Minibinder substitutions against an archaeal DUF3387 protein

The target was a DUF3387 domain-containing protein from a Candidatus Bathyarchaeota archaeon, possibly a single domain of it.

Target sequence: MKTEEAYRELQQIVTEINEIQRRRKELSDRELSIILPLERAFGKSMQIIESAKNLVSELEKENLLFPGWNQKTDAIKRVGLKVRALIRKIRGLTFEDREQLYKEIIDNLTKVG

Starting minibinder: MTLEEFKRFADEVRRRALDLYDEAVRDPALGGGLVRQALRLIGKRNRIVARGLPIAEAEDRERRRRAA

In silico complex, binder last:
Amino acid sequence: MKTEEAYRELQQIVTEINEIQRRRKELSDRELSIILPLERAFGKSMQIIESAKNLVSELEKENLLFPGWNQKTDAIKRVGLKVRALIRKIRGLTFEDREQLYKEIIDNLTKVG
Amino acid sequence: MTLEEFKRFADEVRRRALDLYDEAVRDPALGGGLVRQALRLIGKRNRIVARGLPIAEAEDRERRRRAA
Repeated sequence: MKTEEAYRELQQIVTEINEIQRRRKELSDRELSIILPLERAFGKSMQIIESAKNLVSELEKENLLFPGWNQKTDAIKRVGLKVRALIRKIRGLTFEDREQLYKEIIDNLTKVG
Repeated sequence: MTLEEFKRFADEVRRRALDLYDEAVRDPALGGGLVRQALRLIGKRNRIVARGLPIAEAEDRERRRRAA
């Protein structure tokens, strides 16, 4: 009786693993760089995914993510301004929360390139 | 379900979660967030097995006793 309950809970873990793997295929590393910090802070939502996709699209259209951008202080600064603009739209955060999000996102984007 | 079926599935889930962890550590840019996801799932699986395995073992012992 209780064995069947534990089995069903294990099945739910498989479902979670499948979703993580599918998401890894459907979202770019640049998008995940933004999504993961926001989800850690606020939980999952479609608004987070959409906001991340829009920011990456904007950065790419403006050619801010050109080859080697992540090795140039001025280029990193320009990307950082866009990231701060996204974070500014989020209400209810302390200064410390905003700085932590900014740092985490820009560090991720810089590592991903 | 039988003890062996439960053990087999629990082990498969463990292998799947460890594969997720291994993939995550190979990604140095996103490793922190992805590793945390994998470790959370490994922990959750371990807690479920800790609860479920003794029950499955008890059911198996009763099944063997009745079949004898």

All structures and binding changes here were computed from predicted interfaces, not measured.

The first candidate made Q37E in the starting design, which served as the parent, meaning the best design so far. Q37, in binder helix 2, lay against target I20. The substitution made no real difference to predicted binding. E37 stayed on I20, probably because glutamate and glutamine offer the same short hydrocarbon stem, and the backbone of binder A56 gained a hydrogen bond to target T3.

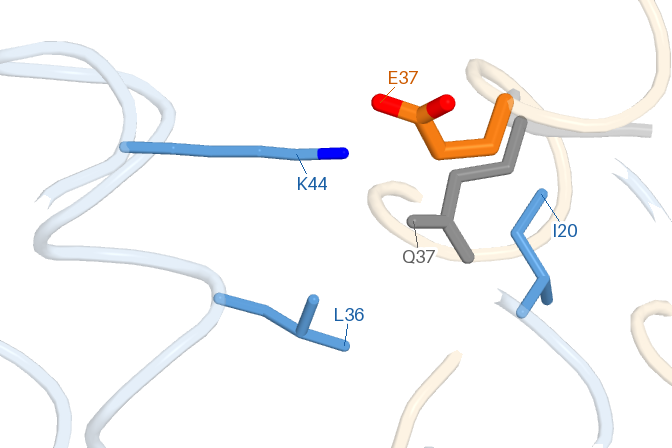
Q37E near target I20 and L36, with the old side chain gray, the new one orange and target residues blue. In every panel, a dashed line is a polar contact in that particular model; the description keeps to bonds found in a majority of the models.

I55V shortened a residue late in binder helix 2 that rested on target K2 and T3. The modelled interaction between the target and this variant was essentially unaffected. V55 met target M1 and K2 instead, suggesting that either branched side chain could cover this end of the target.

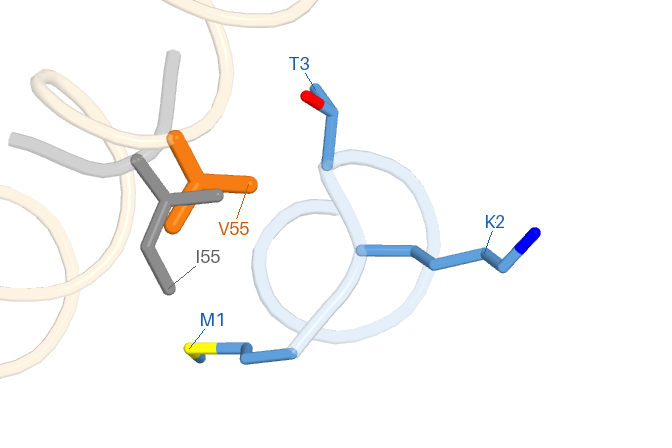
I55V with target M1, K2 and T3.

G33E added a side chain early in binder helix 2, where glycine only grazed target L36. With this substitution, predicted recognition of the target improved. E33 lay along target L36, P37 and N108, formed a salt bridge with target R40 and hydrogen-bonded to N108. It probably filled unused space while bringing its acid to suitable partners. G33E was carried forward in the new parent.

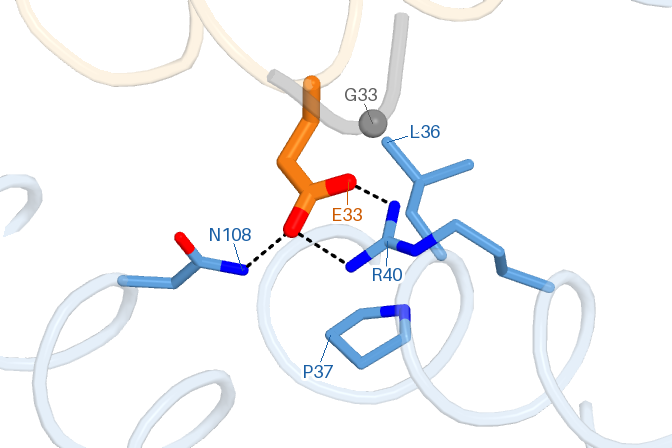
G33E with target L36, P37, R40 and N108.

Next came R16K in binder helix 1, where arginine leaned on target I17 and hydrogen-bonded to N18 and Q21. Predicted binding stayed about level. K16 touched target V14 instead, and binder E33 lost its contact with target P37 and its hydrogen bond to N108. A new salt bridge from binder E23 to target R24 may have offset the losses.

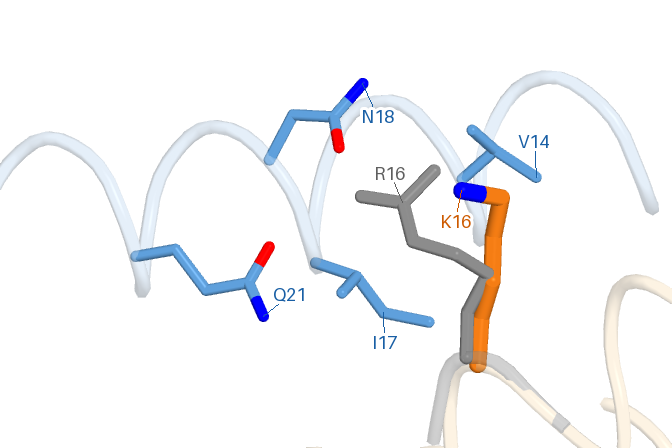
R16K with target V14, I17, N18 and Q21.

L34A trimmed a leucine in binder helix 2 that sat against target R24. The computed interaction with the target suffered. A34 hardly reached R24, binder D27 lost its salt bridge to that arginine, and binder L30 came away from target D29 and L32. Although binder E23 paired with R24, the bulk at position 34 seemed necessary to support this region.

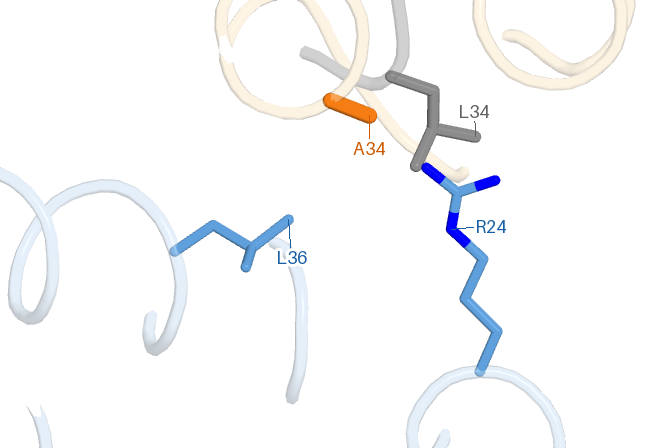
L34A with target R24 and L36.

R45W replaced an arginine in binder helix 2 that contacted target I13 in the parent. Recognition of the target was predicted to improve. W45 settled on target L10, and its broad ring probably suited that hydrophobic surface better than a flexible, charged chain did. The parent now carried G33E and R45W.

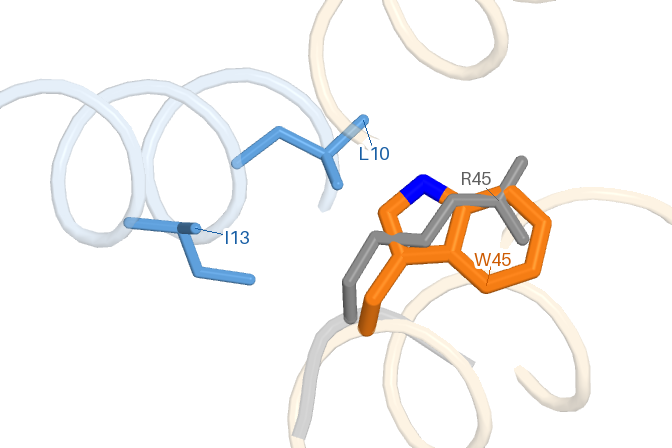
R45W with target L10 and I13.

The next candidate was V49F, a turn further along binder helix 2, where valine just brushed target L10. It left predicted binding much as it was. F49 found no lasting contact with the target, so the extra bulk apparently went unused. Elsewhere, binder W45 reached target I13 and binder E59 hydrogen-bonded to the backbone of target T3.

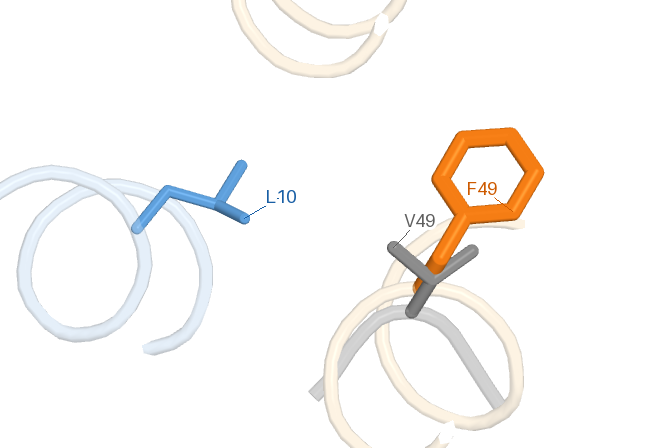
V49F with target L10.

A10M lengthened a residue in binder helix 1 that made only glancing contact with target L10. The variant's modelled interaction with the target was about equal to the parent's. M10 came no more fully into contact than alanine had, which suggested that the position was poorly placed to add packing.

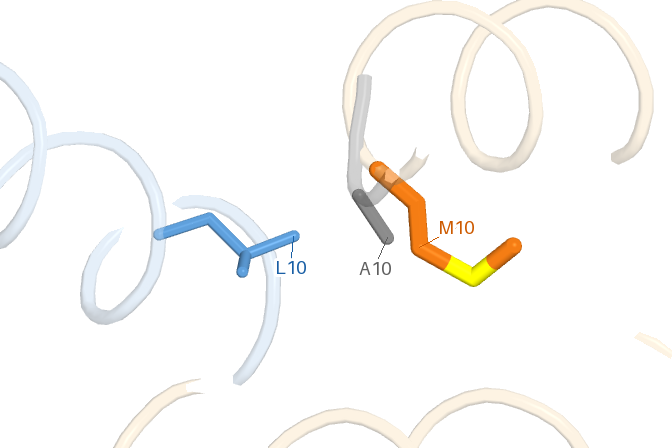
Binder A10M with target L10.

Q37E was then tried on the parent carrying E33 and W45, in which binder Q37 still lay on target I20. Predicted recognition continued essentially unaltered. E37 kept that contact, and as before, the added charge seemed to find no useful partner.

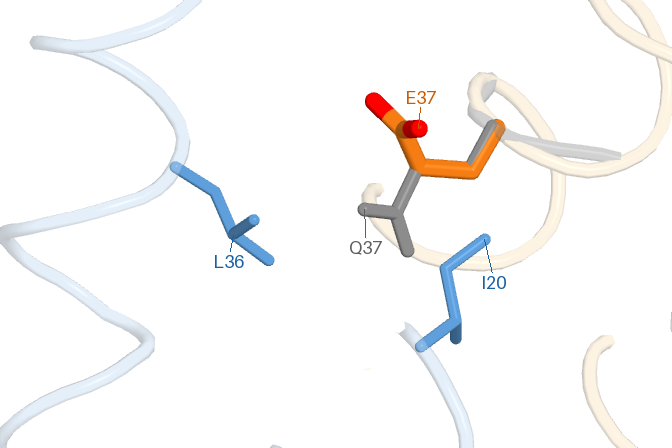
Q37E with target I20 and L36.

V13Y put a large aromatic residue in binder helix 1, where valine nestled among target L10, I13 and V14. It hurt predicted binding severely. Y13 touched L10, Q11 and V14 but left I13. Binder F9 lost target L10 and Q11, and binder M1 lost its backbone hydrogen bond to target E4. The ring was probably too large for the space and displaced its neighbors.

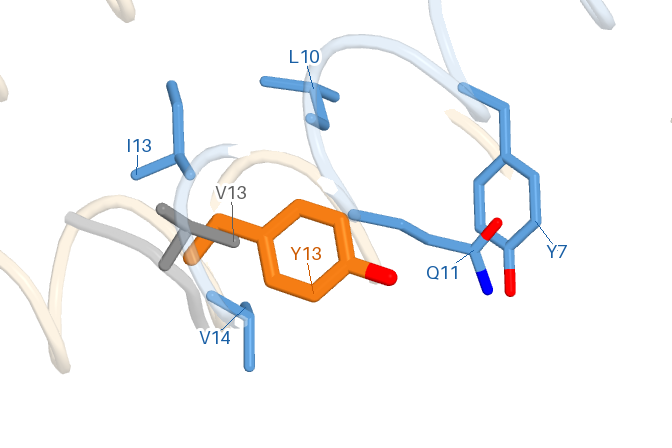
V13Y with target Y7, L10, Q11, I13 and V14.

L30E introduced an acid into the loop between the binder's helices, where leucine was tucked against target D29, L32, S33, N108 and V112. The computed interaction suffered badly. E30 only skimmed target R24, N108 and V112, and binder E33 lost its hold on N108. A charge was probably a poor fit for a partly hydrophobic recess with target D29 at its edge.

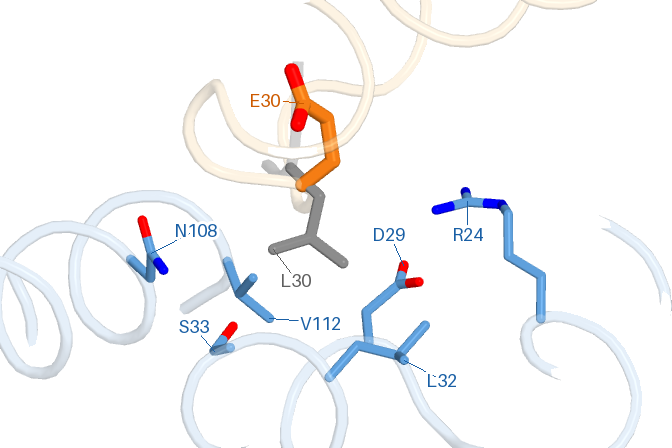
L30E with target R24, D29, L32, S33, N108 and V112.

D27T, in the same binder loop, replaced an aspartate that formed a salt bridge with target R24. With it, predicted recognition deteriorated. T27 offered R24 only a neutral hydrogen bond, and binder E33 again parted from target N108. The weaker pairing, a shift in the loop, or both could have been responsible.

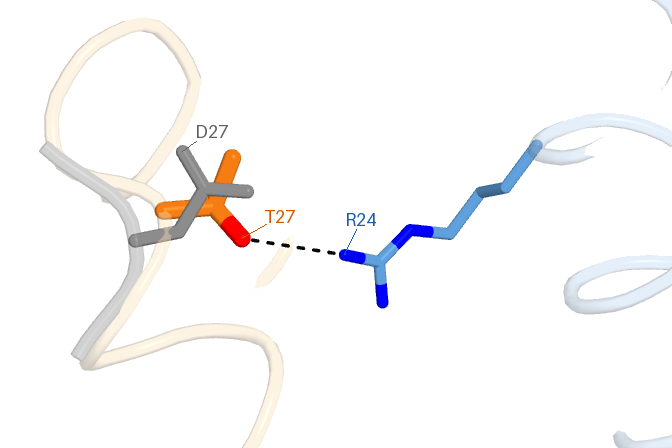
D27T with target R24.

I48K followed, at a position in binder helix 2 where isoleucine covered target A6, E9, L10 and I13. Predicted binding hardly moved. K48 kept only E9, now with a salt bridge, while binder V13 and W45 lost target L10. The charge pair, together with new contacts from binder F6 to target Y7 and binder E59 to target T3, may have balanced the lost packing.

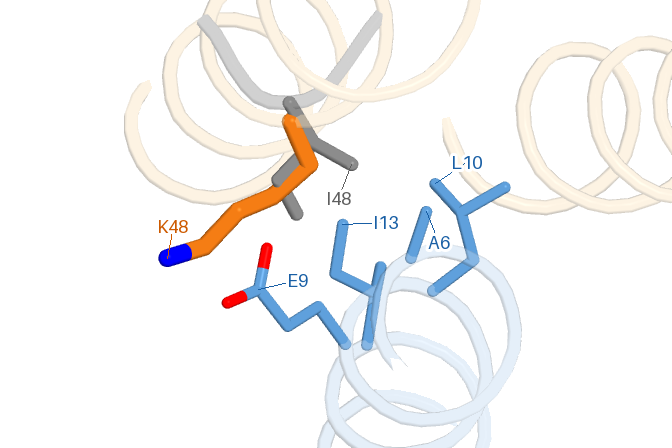
I48K with target A6, E9, L10 and I13.

L34F placed an aromatic ring where binder L34 rested on target R24. The modelled interaction with the target benefited. F34 spanned target R24, L32 and L36, and binder Q37 gained a hydrogen bond to R24. Binder L20 moved from target I20 to Q21, and binder D27 lost its salt bridge with R24. Taken with L34A, this suggested that the site rewarded hydrophobic bulk enough to outweigh that loss. L34F joined G33E and R45W in the parent.

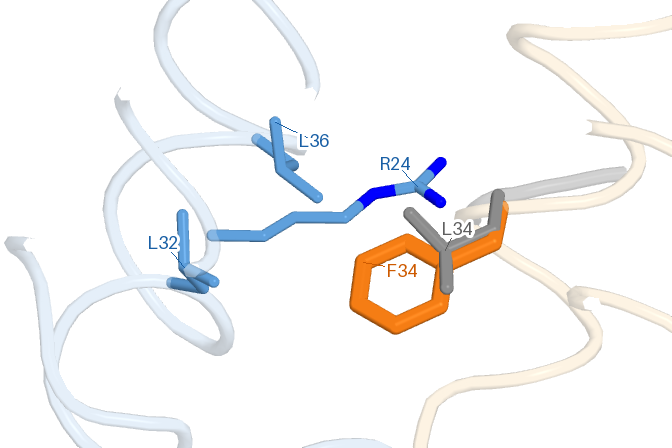
L34F with target R24, L32 and L36.

R40Q removed the charge from binder R40, in helix 2, which formed a salt bridge with target E16. Recognition of the target was predicted to remain about the same. Q40 made no persistent contact with the target. Binder K44 also paired with E16, which may have made the arginine dispensable.

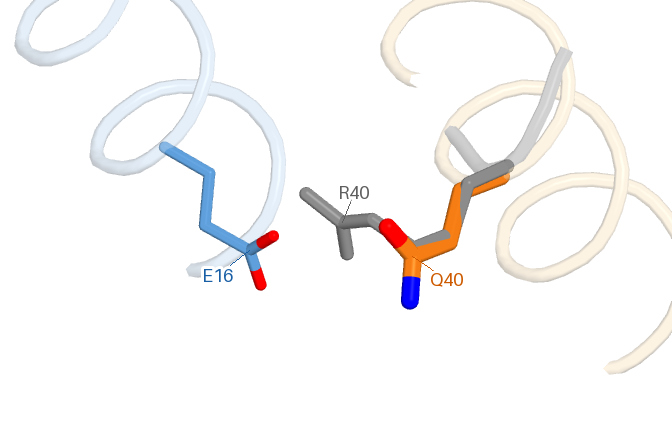
Binder R40Q with target E16.

I48T put a smaller, polar residue in place of the binder isoleucine lying over target A6, E9, L10 and I13. It had little effect on predicted binding. T48 gave up I13, kept the others and hydrogen-bonded to E9. Binder V13, E33 and L41 picked up target V14, P37 and I17, respectively. As with lysine, a polar link to E9 may have helped make up for reduced packing.

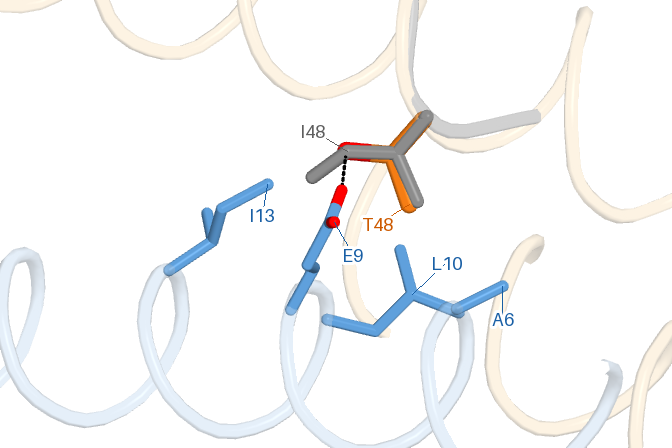
I48T with target A6, E9, L10 and I13.

R16M exchanged the binder arginine that touched target I17 and hydrogen-bonded to N18 and Q21 for an uncharged chain. The computed interaction was largely unaffected. M16 lay on target V14 and I17 without those hydrogen bonds, and binder V13 also reached V14. Together with R16K, this implied that a long side chain could serve here without arginine's polar contacts.

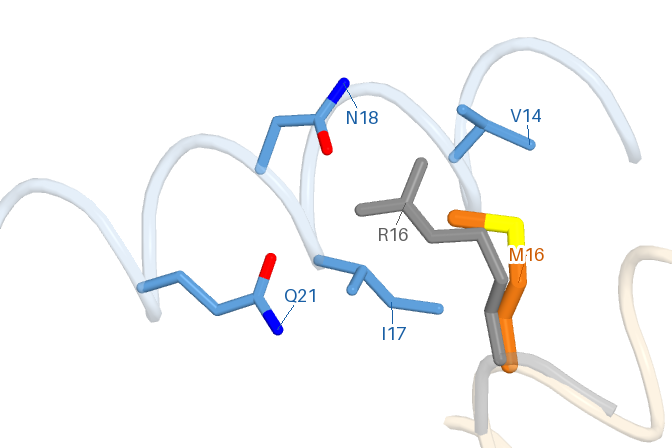
R16M with target V14, I17, N18 and Q21.

A56V enlarged a residue late in binder helix 2 that touched target T3. Predicted recognition held roughly steady. V56 remained on T3, but binder M1 and F6 lost that residue and binder I48 lost target A6, while binder W45 gained target I13. The larger side chain seemed to redistribute contacts without a net gain.

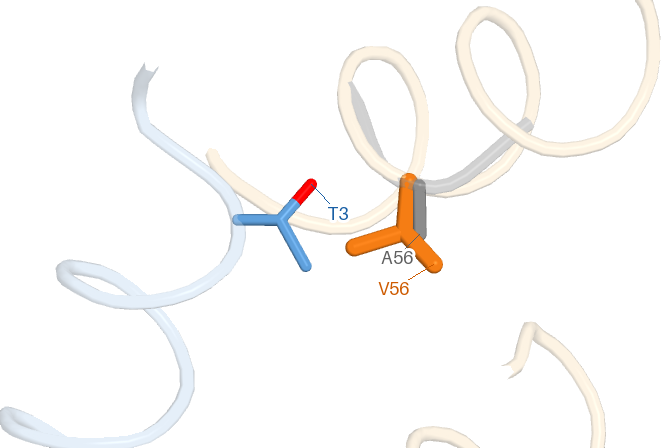
A56V with target T3.

The best design overall carried G33E, L34F and R45W. Its predicted binding was far better than that of the starting design, and its interface was modelled with confidence.

Final minibinder: MTLEEFKRFADEVRRRALDLYDEAVRDPALGGEFVRQALRLIGKWNRIVARGLPIAEAEDRERRRRAA

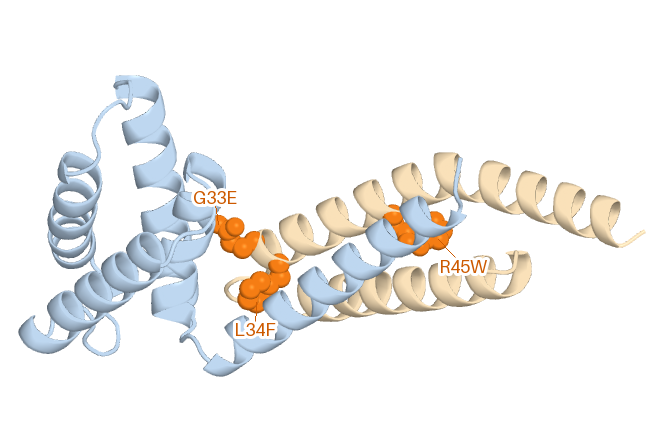
The final complex, with the target pale blue, the binder pale orange and the side chains that differ from the start shown as orange spheres.

The predictions favored close-fitting hydrophobic cover along the target helix bearing L10, I13, V14 and I17. Binder F6, F9, V13, L20, W45 and I48 supplied it, although F6, F9 and L20 were never varied. Position 45 preferred tryptophan to arginine, whereas position 13 did far better with compact valine than with tyrosine. Around target R24, L32, L36 and V112, the predictions favored leucine at binder position 30 and a large hydrophobic residue at 34, with phenylalanine the best of those tried. They also favored glutamate at 33, within reach of target R40 and N108. Aspartate was preferred to threonine at 27, though that comparison was made before F34 was introduced and the salt bridge to R24 was lost.

Binder positions 10, 16, 37, 40, 48, 49, 55 and 56 tolerated the substitutions tried without a clear predicted gain. The changes to avoid, according to the predictions, were a bulky ring at 13 and an acid at 30 above all, followed by a small side chain at 34 and threonine at 27.